The nanobody covered a patch of strands and loops on a TOBE-like domain-containing protein from Aliarcobacter butzleri, where nonpolar side chains lay among lysines and exposed backbone. Every structure and binding outcome described here came from computation rather than experiment.

Target sequence: MIRPHELEIISVNDKEAILQAKVKYIQLAGSFVKIDLSHLNDETKTLMVEISHSEFKEKNIQKGNIVGIRPRTLRTFEDGAGI

Starting nanobody: QVQLQESGGGLVQAGGSLRLTCALSERNSDIYTMGWFRQPPGKEREFVASLFLDTGITHYTDSVKGRFTISRDNAENTLYLQMNSLKTEDTAVYYCAAVGFSPPRRSSADFYWGQGTQVTVSS

This is the structural model for those sequences.
Amino acid sequence: MIRPHELEIISVNDKEAILQAKVKYIQLAGSFVKIDLSHLNDETKTLMVEISHSEFKEKNIQKGNIVGIRPRTLRTFEDGAGI
Amino acid sequence: QVQLQESGGGLVQAGGSLRLTCALSERNSDIYTMGWFRQPPGKEREFVASLFLDTGITHYTDSVKGRFTISRDNAENTLYLQMNSLKTEDTAVYYCAAVGFSPPRRSSADFYWGQGTQVTVSS
Repeated sequence: MIRPHELEIISVNDKEAILQAKVKYIQLAGSFVKIDLSHLNDETKTLMVEISHSEFKEKNIQKGNIVGIRPRTLRTFEDGAGI
Repeated sequence: QVQLQESGGGLVQAGGSLRLTCALSERNSDIYTMGWFRQPPGKEREFVASLFLDTGITHYTDSVKGRFTISRDNAENTLYLQMNSLKTEDTAVYYCAAVGFSPPRRSSADFYWGQGTQVTVSS
């Protein structure tokens, strides 16, 4: 089982998108942005991804977007430099 | 409880072929995607290939496209990676991965990794 903060949201068209999902709700929590998503073909199958506020601003994620998801272990620490 | 076990790695000369195998312990999880990742020496784990189980659609990283083929045998609950025309830069630990949802934990993804199998390509 992977935790919500161990997942990354990427473009649905990215070859590394191993799961495709639709953004249902976005919650601006103090430490993180919590993003609730559903499977494209079954809205009863949901997941939550947690990202940083800087990552959220960078990726311009909005309710209704179709996004790709991959594990964060594919990234280096330098990727978090932008806002 | 999905468990992944890779096999088929080894030492091979450049230009050679290997077939990696990933056995799943159970088929009754809501697994949507399976894939292969690799970790070259001194580098981060990187994407190699994926297979969407419901559509059969596959994706490959550019460096392996045309040389590697991902496939599945539903009868044996097994994922394969056929690696042809191997290059020294393909040297890495190869990991099998699966992603799905398991009731009642619909609020989180179930992402599973294997233990890895070493592939070494010599010139």

Numbering runs sequentially along each chain, without an antibody scheme. Initially, the binder's T33, F37, F47, F52 and V99 gathered around target I18, while its D30 and D62 formed salt bridges with target K45 and K15. Each step edited the reference, meaning the best design so far, and was compared with it.

## Step 1

With F101E/D110M/F111W, predicted affinity for the target decreased. In CDR3, F101 had lain against target L19, H39, K45, T46 and L47, and F111 against target I2, I18 and P71, while D110 only grazed the target. The variant had no reliable pose. A charge in the first site or a larger ring in the second may have been hard to accommodate.

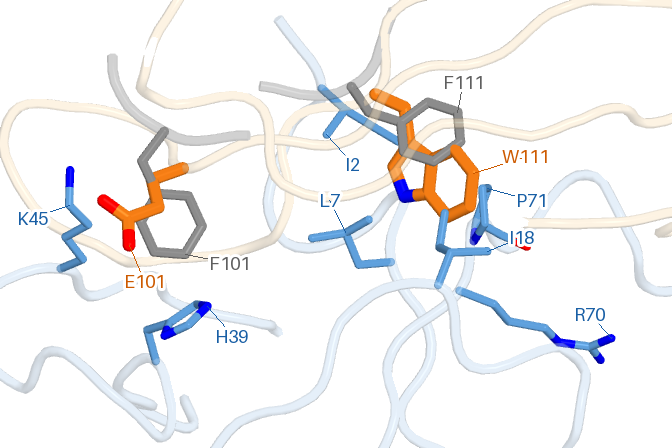
F111W and F101E overlaid on the reference pose near target I18, K45 and P71, with old side chains gray, new ones orange and target residues blue. In every panel, a dashed line is a polar contact in that particular model; the description keeps to bonds found in a majority of the models.

## Step 2

F52Y/F101L/S107G made the nanobody a worse binder in the prediction, with no convincing placement. F52 in CDR2 had rested on target I18 and Q20, and S107 in CDR3 had made a backbone hydrogen bond with target M48. Glycine can keep such a bond but loosens a loop. Its effect could not be separated from those of the added hydroxyl at 52 and the lost ring at 101.

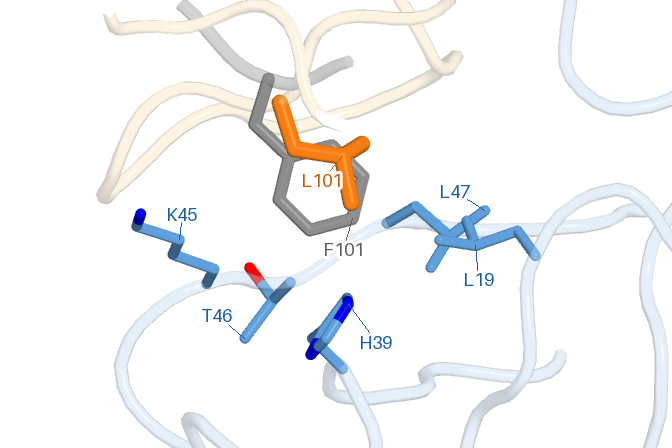
F101L beside target L19, H39, K45 and L47.

## Step 3

D30S/Y32K/R106P probably gave a weaker binder, according to the model, and its pose was uncertain. In CDR1, serine could not reproduce the salt bridge from D30 to target K45, and lysine replaced a ring that had touched target L19 and H39. In CDR3, the backbone of R106 had hydrogen-bonded to target T46. Proline restricts the backbone and lacks an amide hydrogen, so it may have disturbed that arrangement.

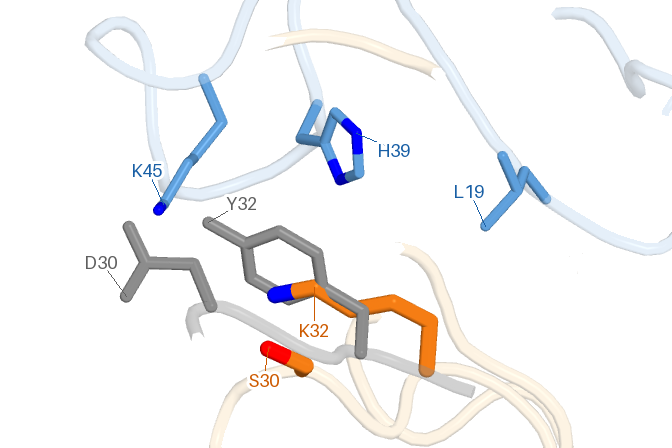
Y32K and D30S near target L19, H39 and K45.

## Step 4

Here S50N/R106P/D110R lowered predicted binding and left no dependable pose. S50 in CDR2 and D110 had only brushed target K15 and M1, respectively. Proline at 106 had now appeared in two losing variants, which made it a suspect, although the larger residue at 50 or the charge reversal at 110 could also have mattered.

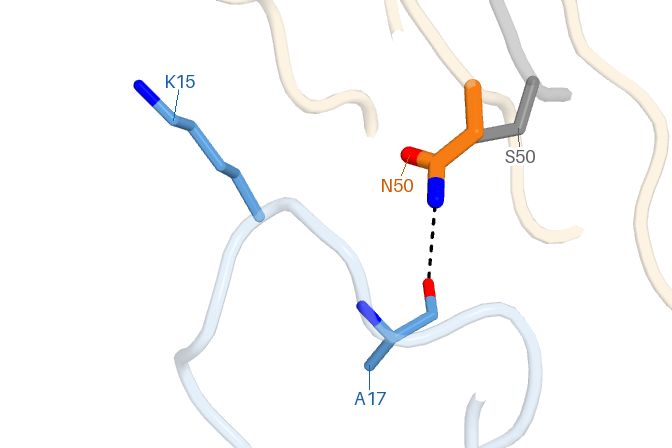
S50N near target K15 and A17.

## Step 5

F52L was likely a setback for predicted binding. This single edit removed the ring lying on target I18 and Q20, and the complex could no longer be modelled with confidence. Since leucine is also hydrophobic, the site seemed to need the breadth or flat shape of phenylalanine.

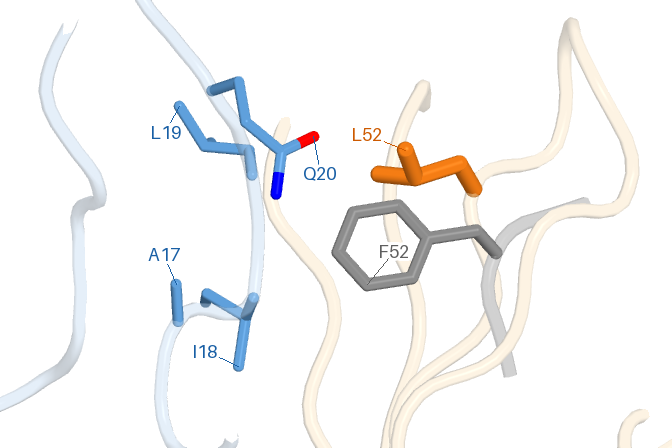
F52L beside target A17, I18, L19 and Q20.

## Step 6

With Y32R/R106K/Y112S, predicted affinity stayed about the same. R32 hydrogen-bonded to target H39 but gave up target L19, K106 traded the bond to target T46 for contact with target M1, and S112 in CDR3 made no lasting contact. The pose shifted, bringing binder F52 onto target A17 and L19 while binder F111 and W113 left target P71. The gains and losses apparently balanced.

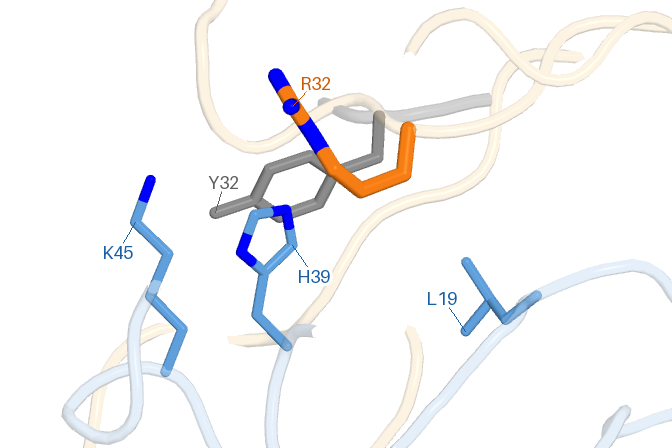
Y32R near target L19, H39 and K45.

## Step 7

F101L/R105S/F111L made little difference to how well the nanobody was expected to bind. L101 kept most of the ring's partners but lost target T46, and L111 retained only target I2. Position 105 in CDR3 had no stable contact before or after. Elsewhere, binder D54 gained a hydrogen bond to target N41 and binder W113 lost target P71. Leucine at 101 was thus tolerated in this combination.

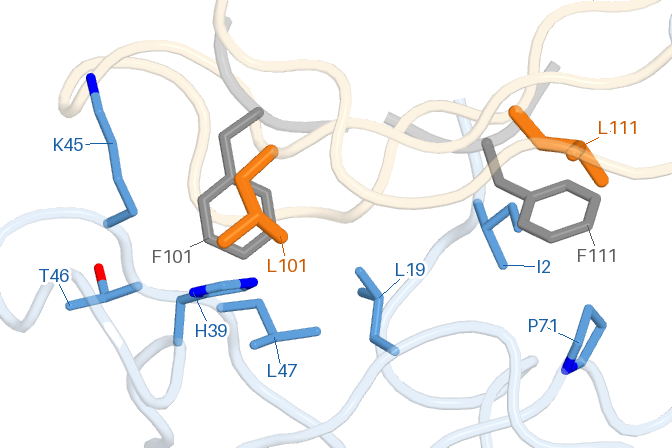
F101L and F111L among target I2, L19, L47 and P71.

## Step 8

F111V was probably a neutral change in the model. Valine exchanged the ring's contacts with target I2, I18 and P71 for contact with target L7. The position evidently did not require an aromatic residue, though this short side chain brought no advantage.

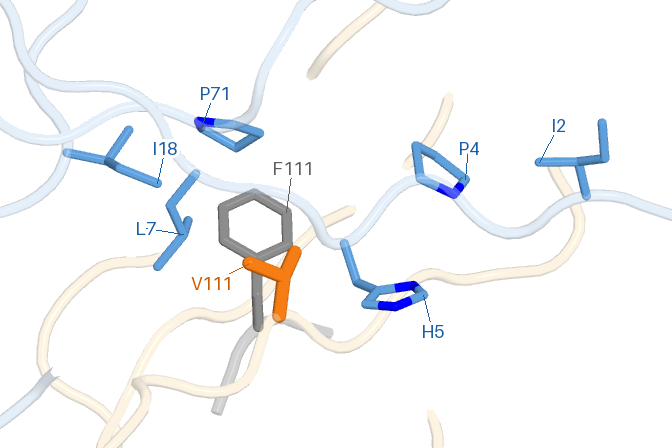
F111V near target I2, L7, I18 and P71.

## Step 9

Here Y32N/V99L/S108L reduced predicted binding, and no trustworthy pose emerged. Besides removing the CDR1 ring from target L19 and H39, it enlarged two CDR3 residues: V99, which had sat on target I18 and L19, and S108, which had skimmed target T46, L47 and M48. Crowding was a plausible cause, but no edit was isolated.

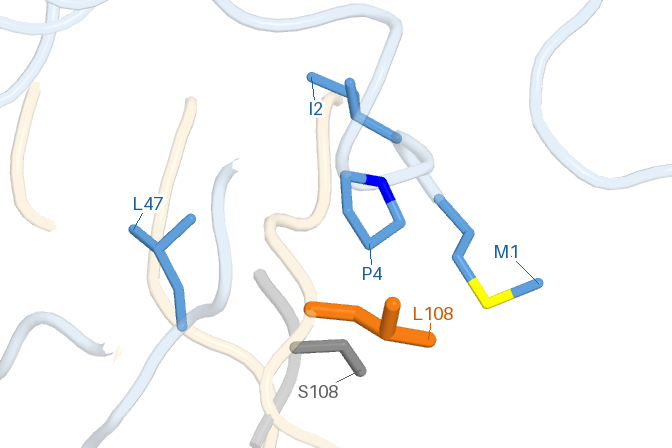
S108L near target M1, I2, P4 and L47.

## Step 10

F52L/F101V/R106I was likely a step backward for modelled affinity, with the pose unresolved. F52L had already lost on its own and might have sufficed here. Valine also offered less surface than F101 to the site around target L19 and L47, and isoleucine put a branched side chain where the binder's backbone had bonded to target T46.

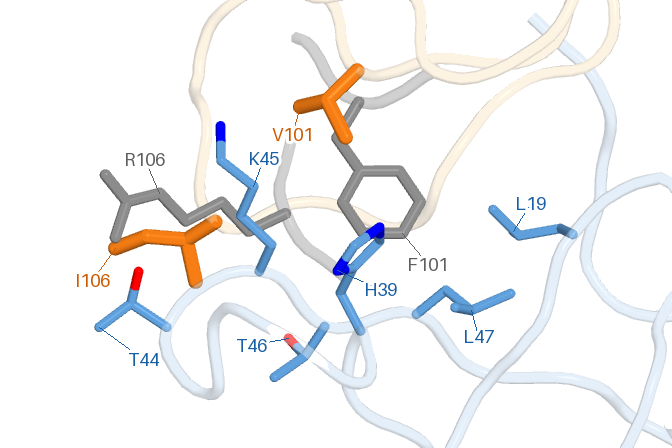
F101V and R106I overlaid on the reference pose near target L19, K45, T46 and L47.

## Step 11

With A109F, affinity was predicted to hold steady. This CDR3 alanine had touched target L47. In a shifted pose, the new ring reached target L19, H39 and K45, and its backbone bonded to target T46. Meanwhile, binder F101 lost target L19, T46 and L47. The two rings seemed to compete for one site, so the new contacts largely replaced old ones.

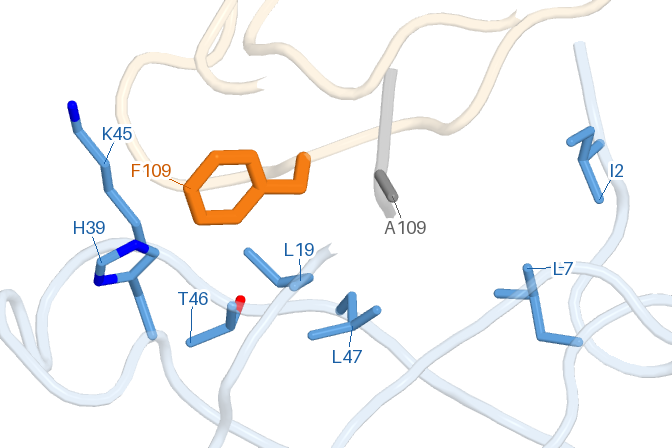
F109, from A109F, with target L19, H39, K45 and T46.

## Step 12

S50G/S108W/A109N made the nanobody bind worse by prediction, and it could not be placed reliably. Glycine removed a small side chain near target K15, tryptophan added bulk beside target T46, L47 and M48, and asparagine put a polar group where alanine had met target L47. Either CDR3 edit might have spoiled the loop's fit.

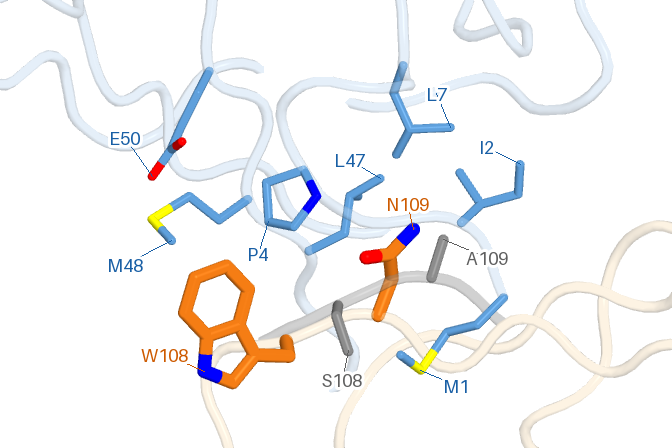
S108W and A109N near target I2, L47 and M48.

## Step 13

T33V/F52I/S108L probably yielded a poorer binder in the model, again without a credible pose. T33 in CDR1 had touched target I18 and hydrogen-bonded to its backbone, a bond that valine's side chain cannot make. However, the variant also lost the ring at 52 and enlarged 108, so it did not show that this bond was needed.

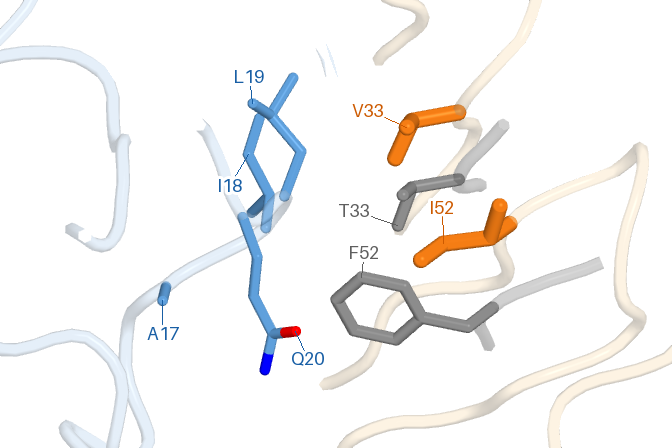
F52I and T33V beside target A17, I18, L19 and Q20.

## Step 14

Here F111L raised predicted binding by a large margin and became the reference. Leucine gave up target I2 and I18, reached target L7 and kept target P71, while binder Y32 lost contact with target L19. Valine had also reached L7 but missed P71, suggesting that leucine had the length to span both. The same edit had brought no net gain in step 7, where its companions apparently masked the benefit.

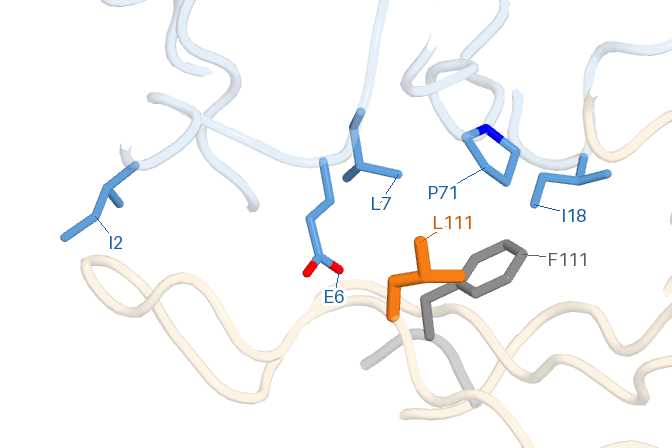
F111L among target I2, E6, L7, I18 and P71.

## Step 15

D30N/Y32K/D110N was likely an improvement in predicted binding, and all three edits joined F111L in the reference. N30 lost the salt bridge and only grazed target K45. K32 touched target L19 instead of H39, with its positive charge near target K45. N110, like the aspartate before it, made only glancing contacts. These changes did not explain the gain. Y32K had also been part of the loss in step 3, so its value could not be judged alone.

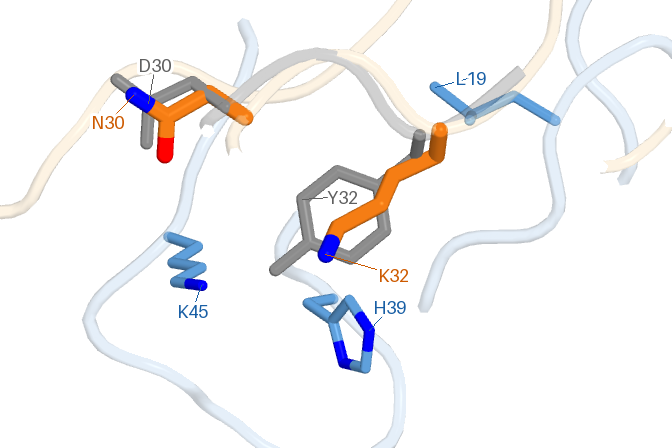
Y32K and D30N near target L19, H39 and K45.

## Step 16

With T33G/I57T/P104H, predicted affinity increased, and this variant became the reference. G33 lost the hydrogen bond to target I18 and barely met I18 or L19. Position 57 in CDR2 still made no lasting contact, and H104 in CDR3 touched target T44 as proline had. Binder K32 moved from target L19 to H39, and framework R45 gained packing and a backbone hydrogen bond with target T73. The binder may have settled more favorably, but no single edit could be credited.

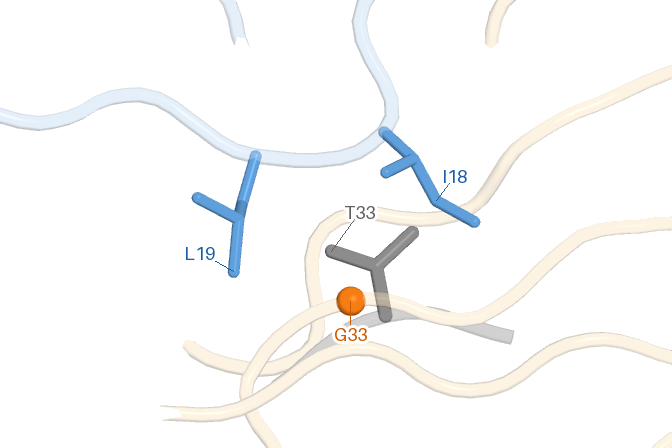
T33G beside target I18 and L19.

## Step 17

L51A/V99M/S102V made the nanobody a weaker predicted binder. Position 51 in CDR2 still only brushed target I18, and V102 in CDR3 preserved the backbone bond with target T46. M99 kept target L7, I18, L19 and P71 and added I69 and R70, while binder N30 gained a bond to target K45. Yet framework F37 and R45 lost their packing on target T73, and binder L111 lost target E6. The longer methionine may have pushed its neighbors away.

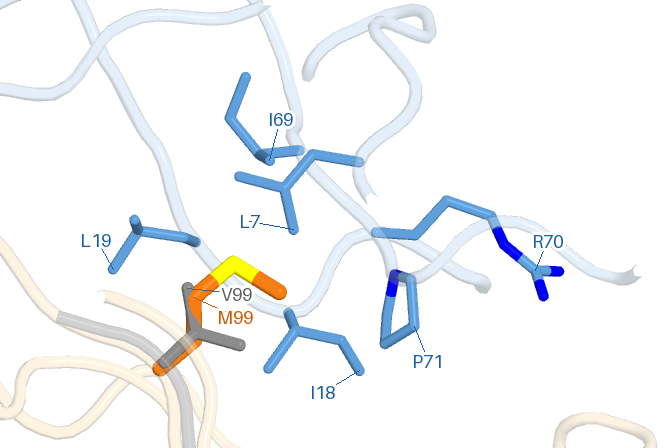
V99M among target L7, I18, L19, I69, R70 and P71.

## Step 18

K32S/S50P/L51G probably gave a far worse binder, according to the model. S32 removed the like charge near target K45 but gave up packing on target H39. S50 had come to touch target I18 and hydrogen-bond to the backbone of target A17, and proline lost both interactions. G51 still only grazed target I18. Binder D62 also lost its salt bridge with target K15, and binder V99 lost target P71. Adjacent proline and glycine may have distorted CDR2.

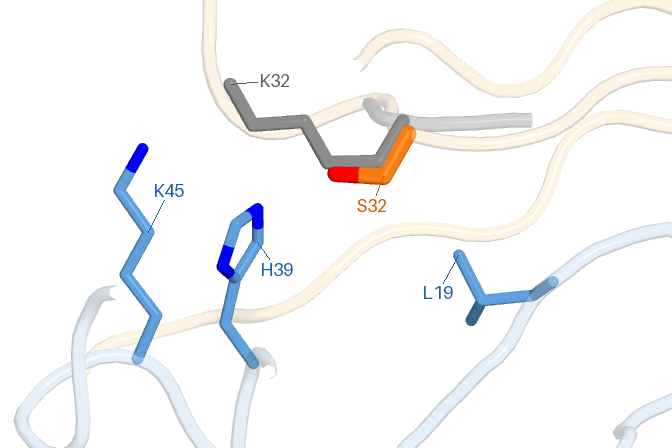
K32S near target L19, H39 and K45.

## What the predictions favored

The best design was the reference from step 16, carrying D30N/Y32K/T33G/I57T/P104H/D110N/F111L. It had a confidently modelled interface and was predicted to bind far better than the start.

Final nanobody: QVQLQESGGGLVQAGGSLRLTCALSERNSNIKGMGWFRQPPGKEREFVASLFLDTGTTHYTDSVKGRFTISRDNAENTLYLQMNSLKTEDTAVYYCAAVGFSPHRRSSANLYWGQGTQVTVSS

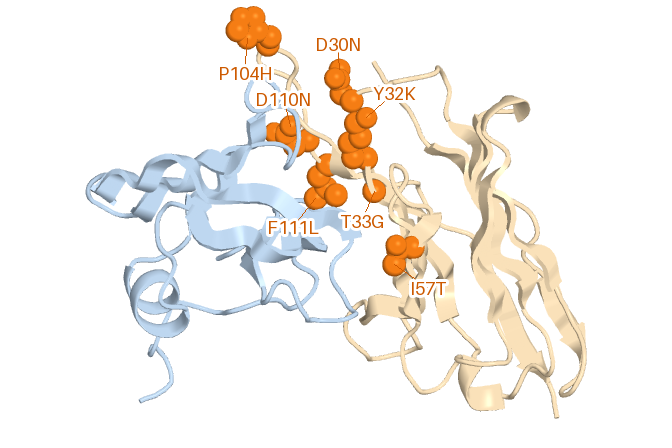
The final complex, with the target pale blue, the binder pale orange and side chains that differ from the start shown as orange spheres.

The predictions favored well-fitted nonpolar side chains over target L7, I18, L19, L47 and P71. The clearest preferences in the binder were leucine at 111, spanning target L7 and P71, and phenylalanine at 52, covering target A17 through Q20. The best design also kept a compact valine at 99 and phenylalanine at 101, between target L19, H39 and L47. Framework F37 and W113 covered target P71 and T73.

Around that center, the favored design paired binder D62 with target K15, and made hydrogen bonds from binder S50, D54, S102 and R45 to target A17, H39, T46 and T73, respectively. The starting polar contacts of binder D30 and T33 proved dispensable in combination with other edits.

The predictions argued most directly against replacing the binder's ring at 52 with leucine, and a second ring at 109 added nothing. More tentatively, since these edits came in groups, they disfavored larger residues at 99 and 108, proline at 50 or 106, and glutamate or valine at 101.